# A minibinder on a strand edge of peptide deformylase

The starting design was an 89-residue minibinder that sat against a β-sheet of peptide deformylase from a Marine Group I thaumarchaeote, with a short strand along the sheet's edge and a helix across its face. Every structure and outcome here is a computational prediction, and none comes from a binding experiment.

Target sequence: MRKRGLAFDFDNPQEDPKELTKELVEAMYKYEGLGLSACQIGVDLKVFSMIYDDKPIICFNPRITEYSEETTYIREGCLSFPGLWFPVERAHGVAVTFANEDGENMSGGFSQLSAKVFQHEYDHMLGKLYIDKVYGYKLRNARKKQNLWLRKRKNNGH

Starting design: SEAVREEFVRILLKLFVKFGVNHPFNVNDIRHLRKGIRALARKVKARMAASGGSAGLSDETKAMIKRAKELYREVMAAAGEDPEDDINF

The binder's strand paired with the target through backbone hydrogen bonds, H23 to target G109 and F25 to target S107, and V27 continued the pairing to target N105. Binder P24 rested against target Y52, F98 and F110. On the binder's first helix, L13 and F16 covered target S107 to G109, while V17 met target E66, S68, V94 and A95. In the connecting loop, the backbones of binder G20 and N22 hydrogen-bonded to target S111 and Y52, respectively.

Each trial mutated the parent sequence, meaning the best design up to that point.

## The helix and strand over the target's sheet

Trial 1 combined L13I and F25H, and the modelled interface deteriorated. I13 kept the leucine's contacts and also reached target A95. H25 preserved the strand pairing and added hydrogen bonds to target S107, but no longer covered target G108. Glycine leaves a flat, open patch on a sheet, so a phenyl ring lying over it may have been worth more than the new polar contacts.

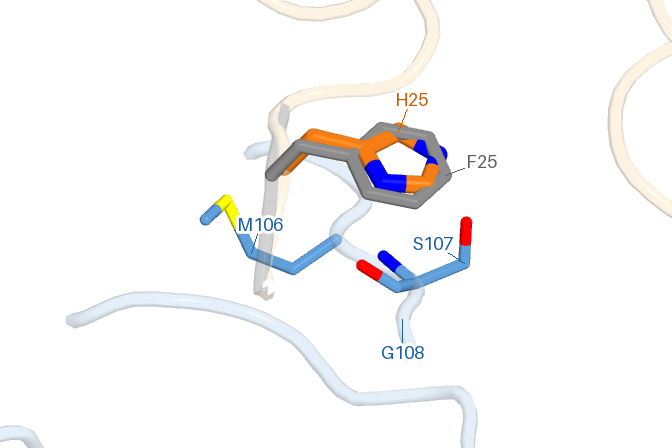
F25H beside target M106, S107 and G108, with the old side chain in gray, the new one in orange and the target's residues in blue. Throughout, dashed lines are the polar contacts of just the one model drawn; the text counts only contacts that most of the models share.

In trial 2, L13N, F16L and H23E left the design about level with the parent sequence in silico. N13 traded packing on target S107 and G108 for a hydrogen bond to S107 and contact with A95. L16 covered target G108 and G109, and E23 retained the backbone bond to G109. These positions apparently allowed some variety, but the mutations were not carried forward.

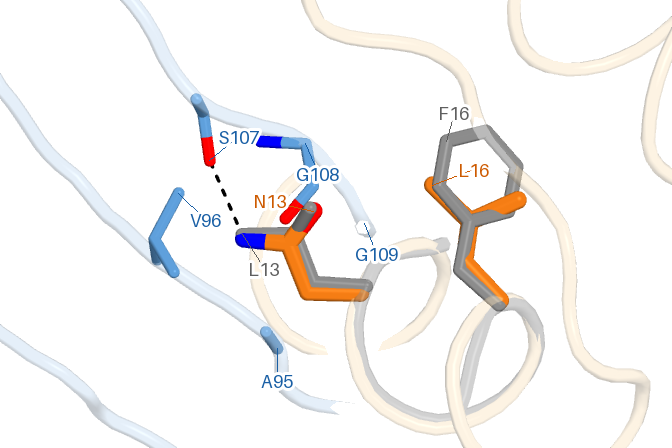
L13N and F16L with target A95, V96 and S107 to G109.

Trial 3, with V17M, F25R and N26M, underperformed badly in silico. The binder could not be placed reliably, so only the old contacts offered clues. Long, flexible side chains had replaced both the compact V17 and the ring of F25, and methionine could not reproduce an asparagine side chain's hydrogen bond to target E104.

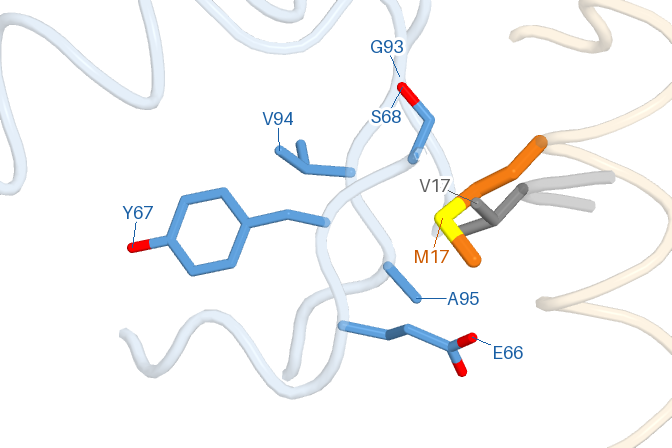
V17M among target E66, S68, V94 and A95.

V17R and F25S followed in trial 4, and the modelled interface deteriorated sharply. No dependable binding arrangement emerged. Arginine may have been too large for the valine's site by target V94 and A95, while serine offered little surface to lay over target G108.

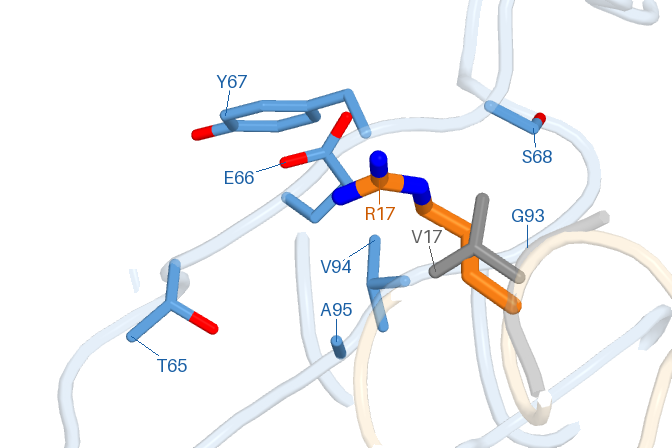
V17R near target E66, S68, V94 and A95, with the variant laid onto the parent's pose.

Trial 5 paired F16E with V27L and greatly underperformed the parent sequence in silico. Its position on the target was uncertain. Binder F16 had covered target G109, where a carboxylate would plausibly be costly to shield from water. V27 had fitted against target N105 and S107, and the longer leucine may have disturbed that fit.

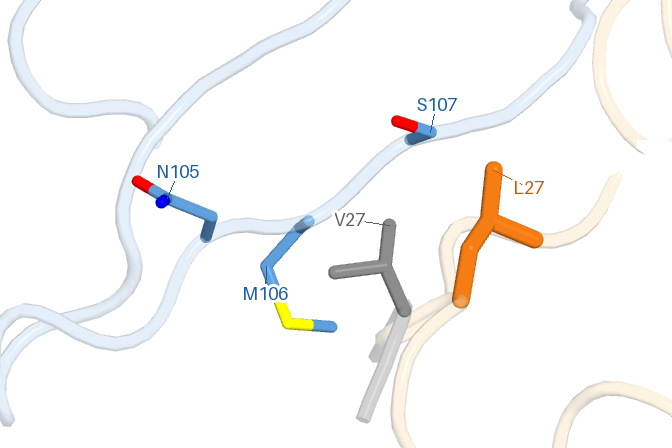
V27L next to target N105, M106 and S107.

With V9S, F25L and V27Q in trial 6, the modelled interface deteriorated severely. There was no trustworthy complex to inspect. Binder V9 had only grazed target S107, whereas F25 and V27 both packed along the target's edge strand, which made those two mutations the likelier causes.

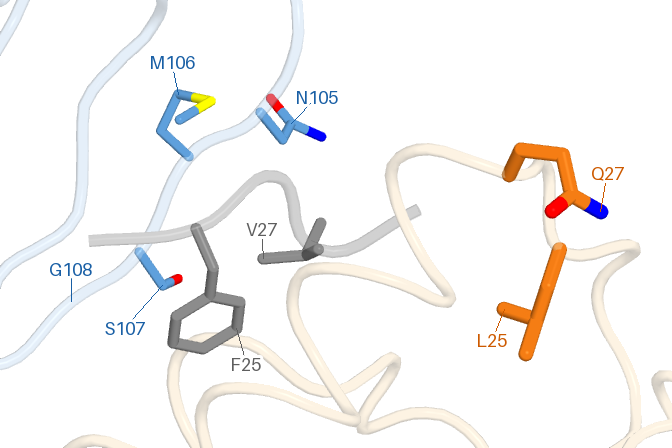
F25L and V27Q along target N105 to G108, superimposed on the parent's pose.

Trial 7 introduced V17N, N26W and V27H, and the variant underperformed by a wide margin in silico. The prediction did not settle on a binding mode. Both valines had given way to more polar residues, and a bulky tryptophan stood where N26 had bonded to target E104 and touched M106. Any of these changes could have contributed.

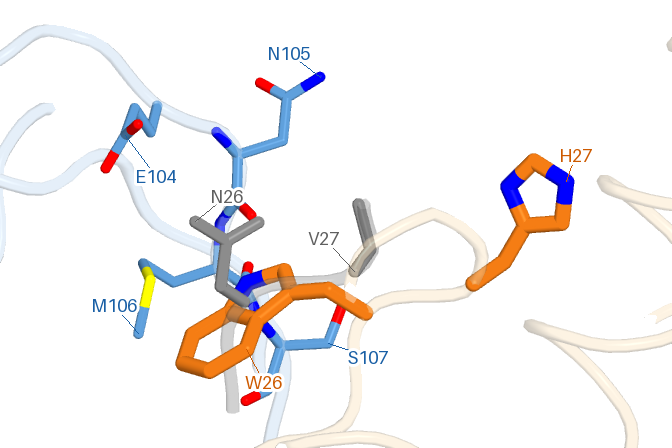
N26W and V27H beside target E104 to S107, overlaid on the parent's pose.

For trial 8 the mutations were L13R, V17I and F25A, and the modelled interface deteriorated greatly. The binder's placement was again unresolved. L13 and F25 had jointly covered target S107 and G108, so a charge at one position and a mere methyl group at the other probably stripped away much of that nonpolar cover. The conservative V17I could not be judged separately.

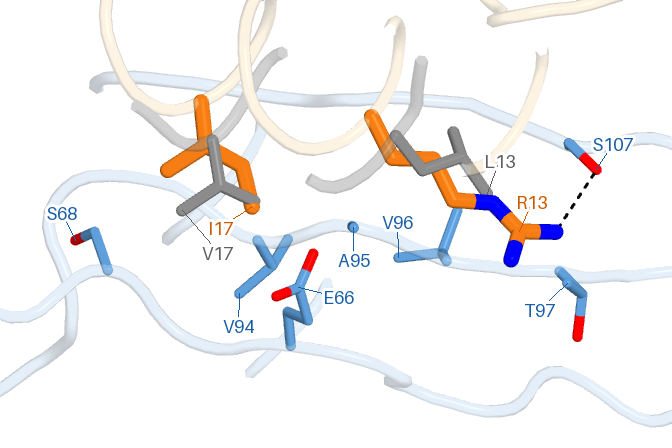
V17I and L13R with target E66, S68, V94, A95 and S107.

## The loop at target S111 and its neighbours

Trial 9 brought together L13P and N22S, and the modelled interface improved greatly. Binder N22 had packed against target Y52 and F110. S22 kept the F110 contact and the backbone bond to Y52, and added hydrogen bonds to both the backbone and side chain of target S111. Its short hydroxyl side chain seemed well suited to fastening the loop at close range.

P13 touched target G108 but gave up S107. Proline usually strains a helix, and the contacts did not show whether it helped here. Binder V17 shifted from target E66 to G93, while the hydrogen bonds from binder N26 to target E104 and from V27 to target N105 disappeared. The new bonds to S111 offered the simplest explanation, although neither mutation was tested alone. Both were carried forward in the new parent sequence.

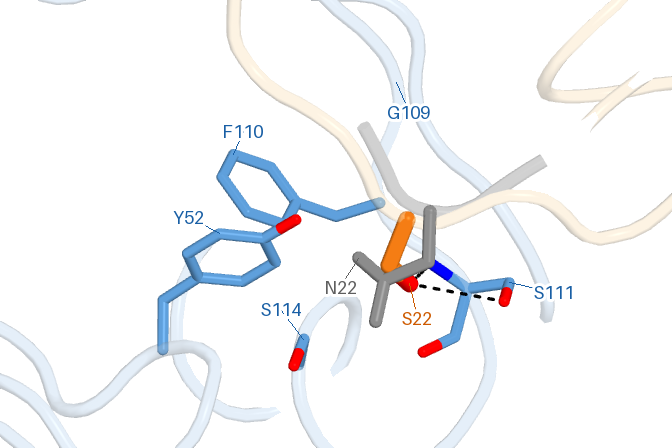
N22S among target Y52, F110, S111 and S114.

In trial 10, G20P and the reversion S22N made the design underperform heavily in silico. It had no reliable docked position. The reversion removed the hydroxyl that bonded to target S111, though asparagine had been compatible with the starting pose. Proline lacks a backbone NH and cannot adopt many of glycine's conformations, so it may also have distorted the loop where G20 met S111.

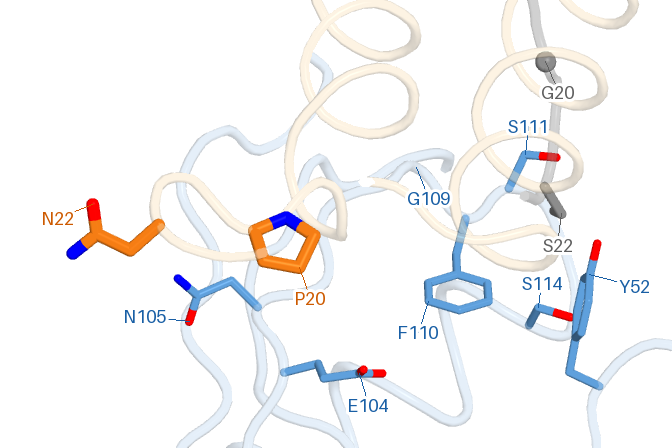
S22N and G20P with target Y52, F110 and S111, the variant placed on the parent's pose.

Trial 11 tested V21I with F25L, and the modelled interface deteriorated. Binder V21 had made only glancing contact, and I21 gained a backbone bond to target S111, but G20 lost its bond to that residue and S22 lost the one to its side chain. L25 stayed paired with target S107 without packing on S107 or G108, and binder P24 lost contact with target F98. Bonds gained from binder V9 to target S107 and from N26 to target E104 apparently did not compensate.

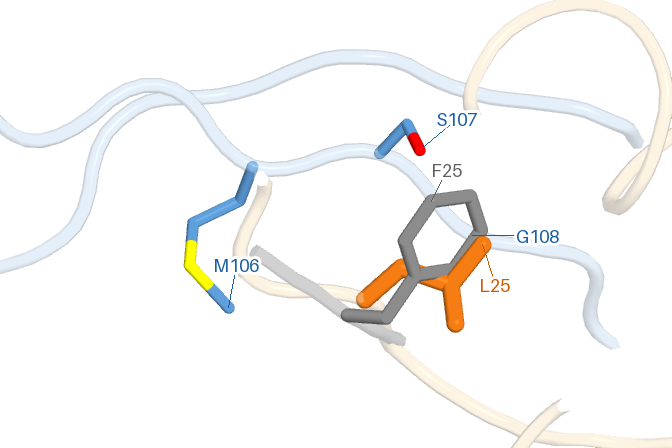
F25L beside target M106, S107 and G108.

## Along the edge strand and around target Y52

F16V and P24R made up trial 12, which underperformed drastically in silico. No credible complex was predicted. Binder P24 had nestled among the rings of target Y52, F98 and F110, a site that probably suited compact, rigid proline better than a long, charged arginine. Valine also had less reach than F16 for covering target G108 and G109.

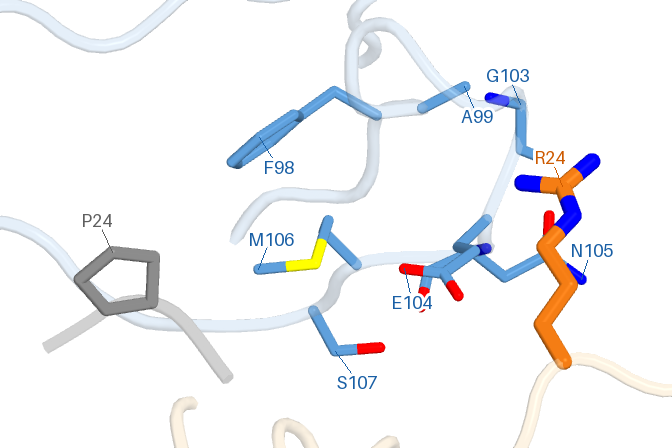
P24R with target F98 and E104 to S107, the variant superimposed on the parent's pose.

After G20D and F25Q in trial 13, the modelled interface deteriorated. D20 exchanged the glycine's backbone bond for side-chain hydrogen bonds to target H92, S111 and Q112, and binder N26 and V27 regained their bonds to target E104 and N105. However, Q25 kept only its backbone pairing, and binder S22 packed against target Y52 in place of F110. As in trial 1, added hydrogen bonds did not seem to repay the loss of cover over target G108.

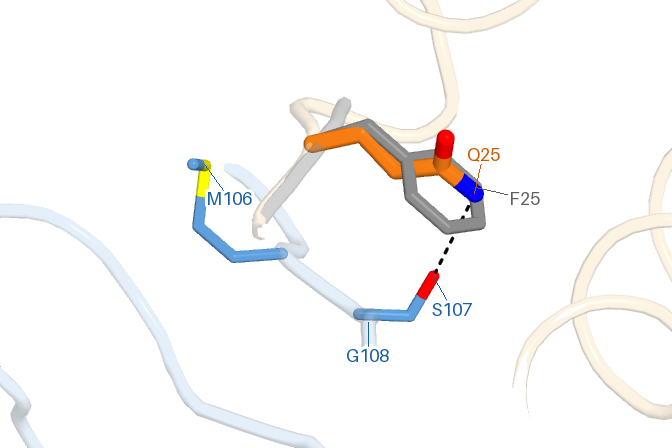
F25Q next to target M106, S107 and G108.

Trial 14 carried F16Y and S22A, and it underperformed the parent sequence by a large margin in silico. The binder's orientation could not be established. Alanine lacked the hydroxyl that had engaged target S111, while tyrosine added one to the ring lying on target G108 and G109. Either small change might have been enough.

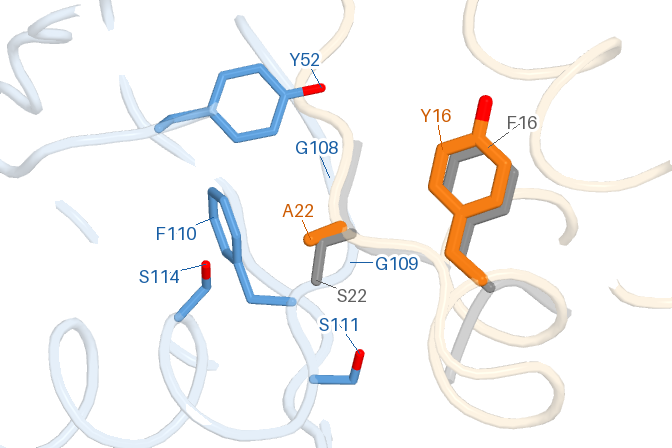
S22A and F16Y with target Y52 and G108 to S111.

With P13Y and F25I in trial 15, the modelled interface deteriorated steeply. The pose was too uncertain to yield contacts. Tyrosine may have crowded the space by target G108 where P13 had sat, and branched isoleucine was probably a poor substitute for the flat ring of F25.

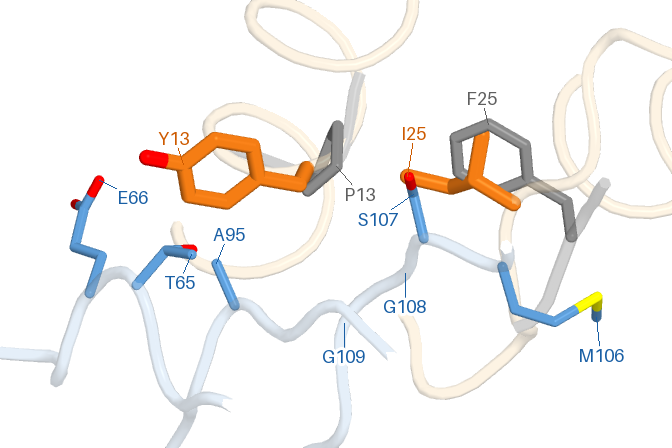
P13Y and F25I near target A95, S107 and G108, overlaid on the parent's pose.

Trial 16 combined H23Q, H32Q and D82S, and it outperformed the parent sequence in silico. Q23 kept the backbone pairing with target G109 and added a side-chain hydrogen bond to target Y52, while binder V9 settled against target S107. Binder position 32, in the second helix, only brushed target M106 before and after, and loop position 82 had no consistent contact. H23Q was therefore the most plausible contributor, though it was not isolated. All three mutations were kept.

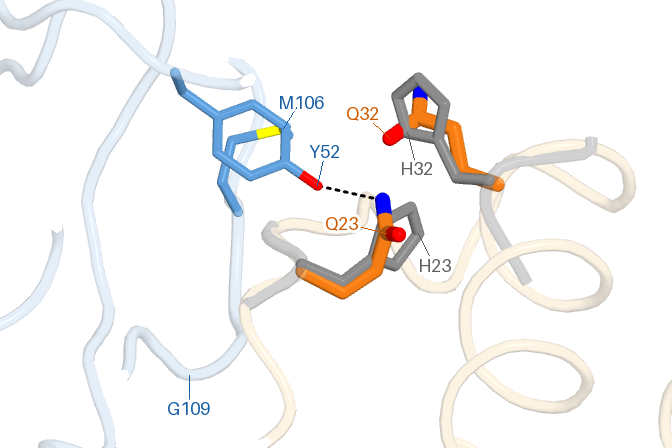
H23Q and H32Q with target Y52, M106 and G109.

## The interface as a whole

The best design came from trial 16 and carried L13P, N22S, H23Q, H32Q and D82S. It far outperformed the starting design in silico, and its interface was predicted with confidence.

Final design: SEAVREEFVRILPKLFVKFGVSQPFNVNDIRQLRKGIRALARKVKARMAASGGSAGLSDETKAMIKRAKELYREVMAAAGESPEDDINF

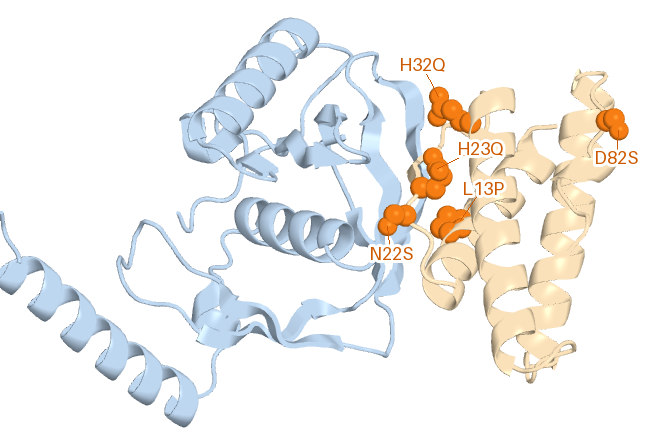
The final complex, with the target in pale blue, the binder in pale orange and the side chains that differ from the start as orange spheres.

The predictions favored a binder that paired its backbone with target S107 and G109 and covered the neighbouring flat surface with nonpolar side chains. On the binder, that meant phenylalanine at 25, phenylalanine or perhaps leucine at 16, a compact valine at 17 against target V94 and A95, and proline at 24 in the target's aromatic cluster. Binder position 13 accommodated leucine, asparagine or proline. The favored polar contacts lay at one end of the strand, where binder G20 and S22 engaged target S111 and binder Q23 reached target Y52.

Because mutations always came in groups, the evidence on any single position was indirect. Still, every variant that replaced binder F25, V17, V27 or G20 underperformed in silico, as did both that removed S22. The predictions argued against those replacements, against charged residues at binder positions 13, 16 and 24, and against gaining hydrogen bonds at the expense of packing over target G108.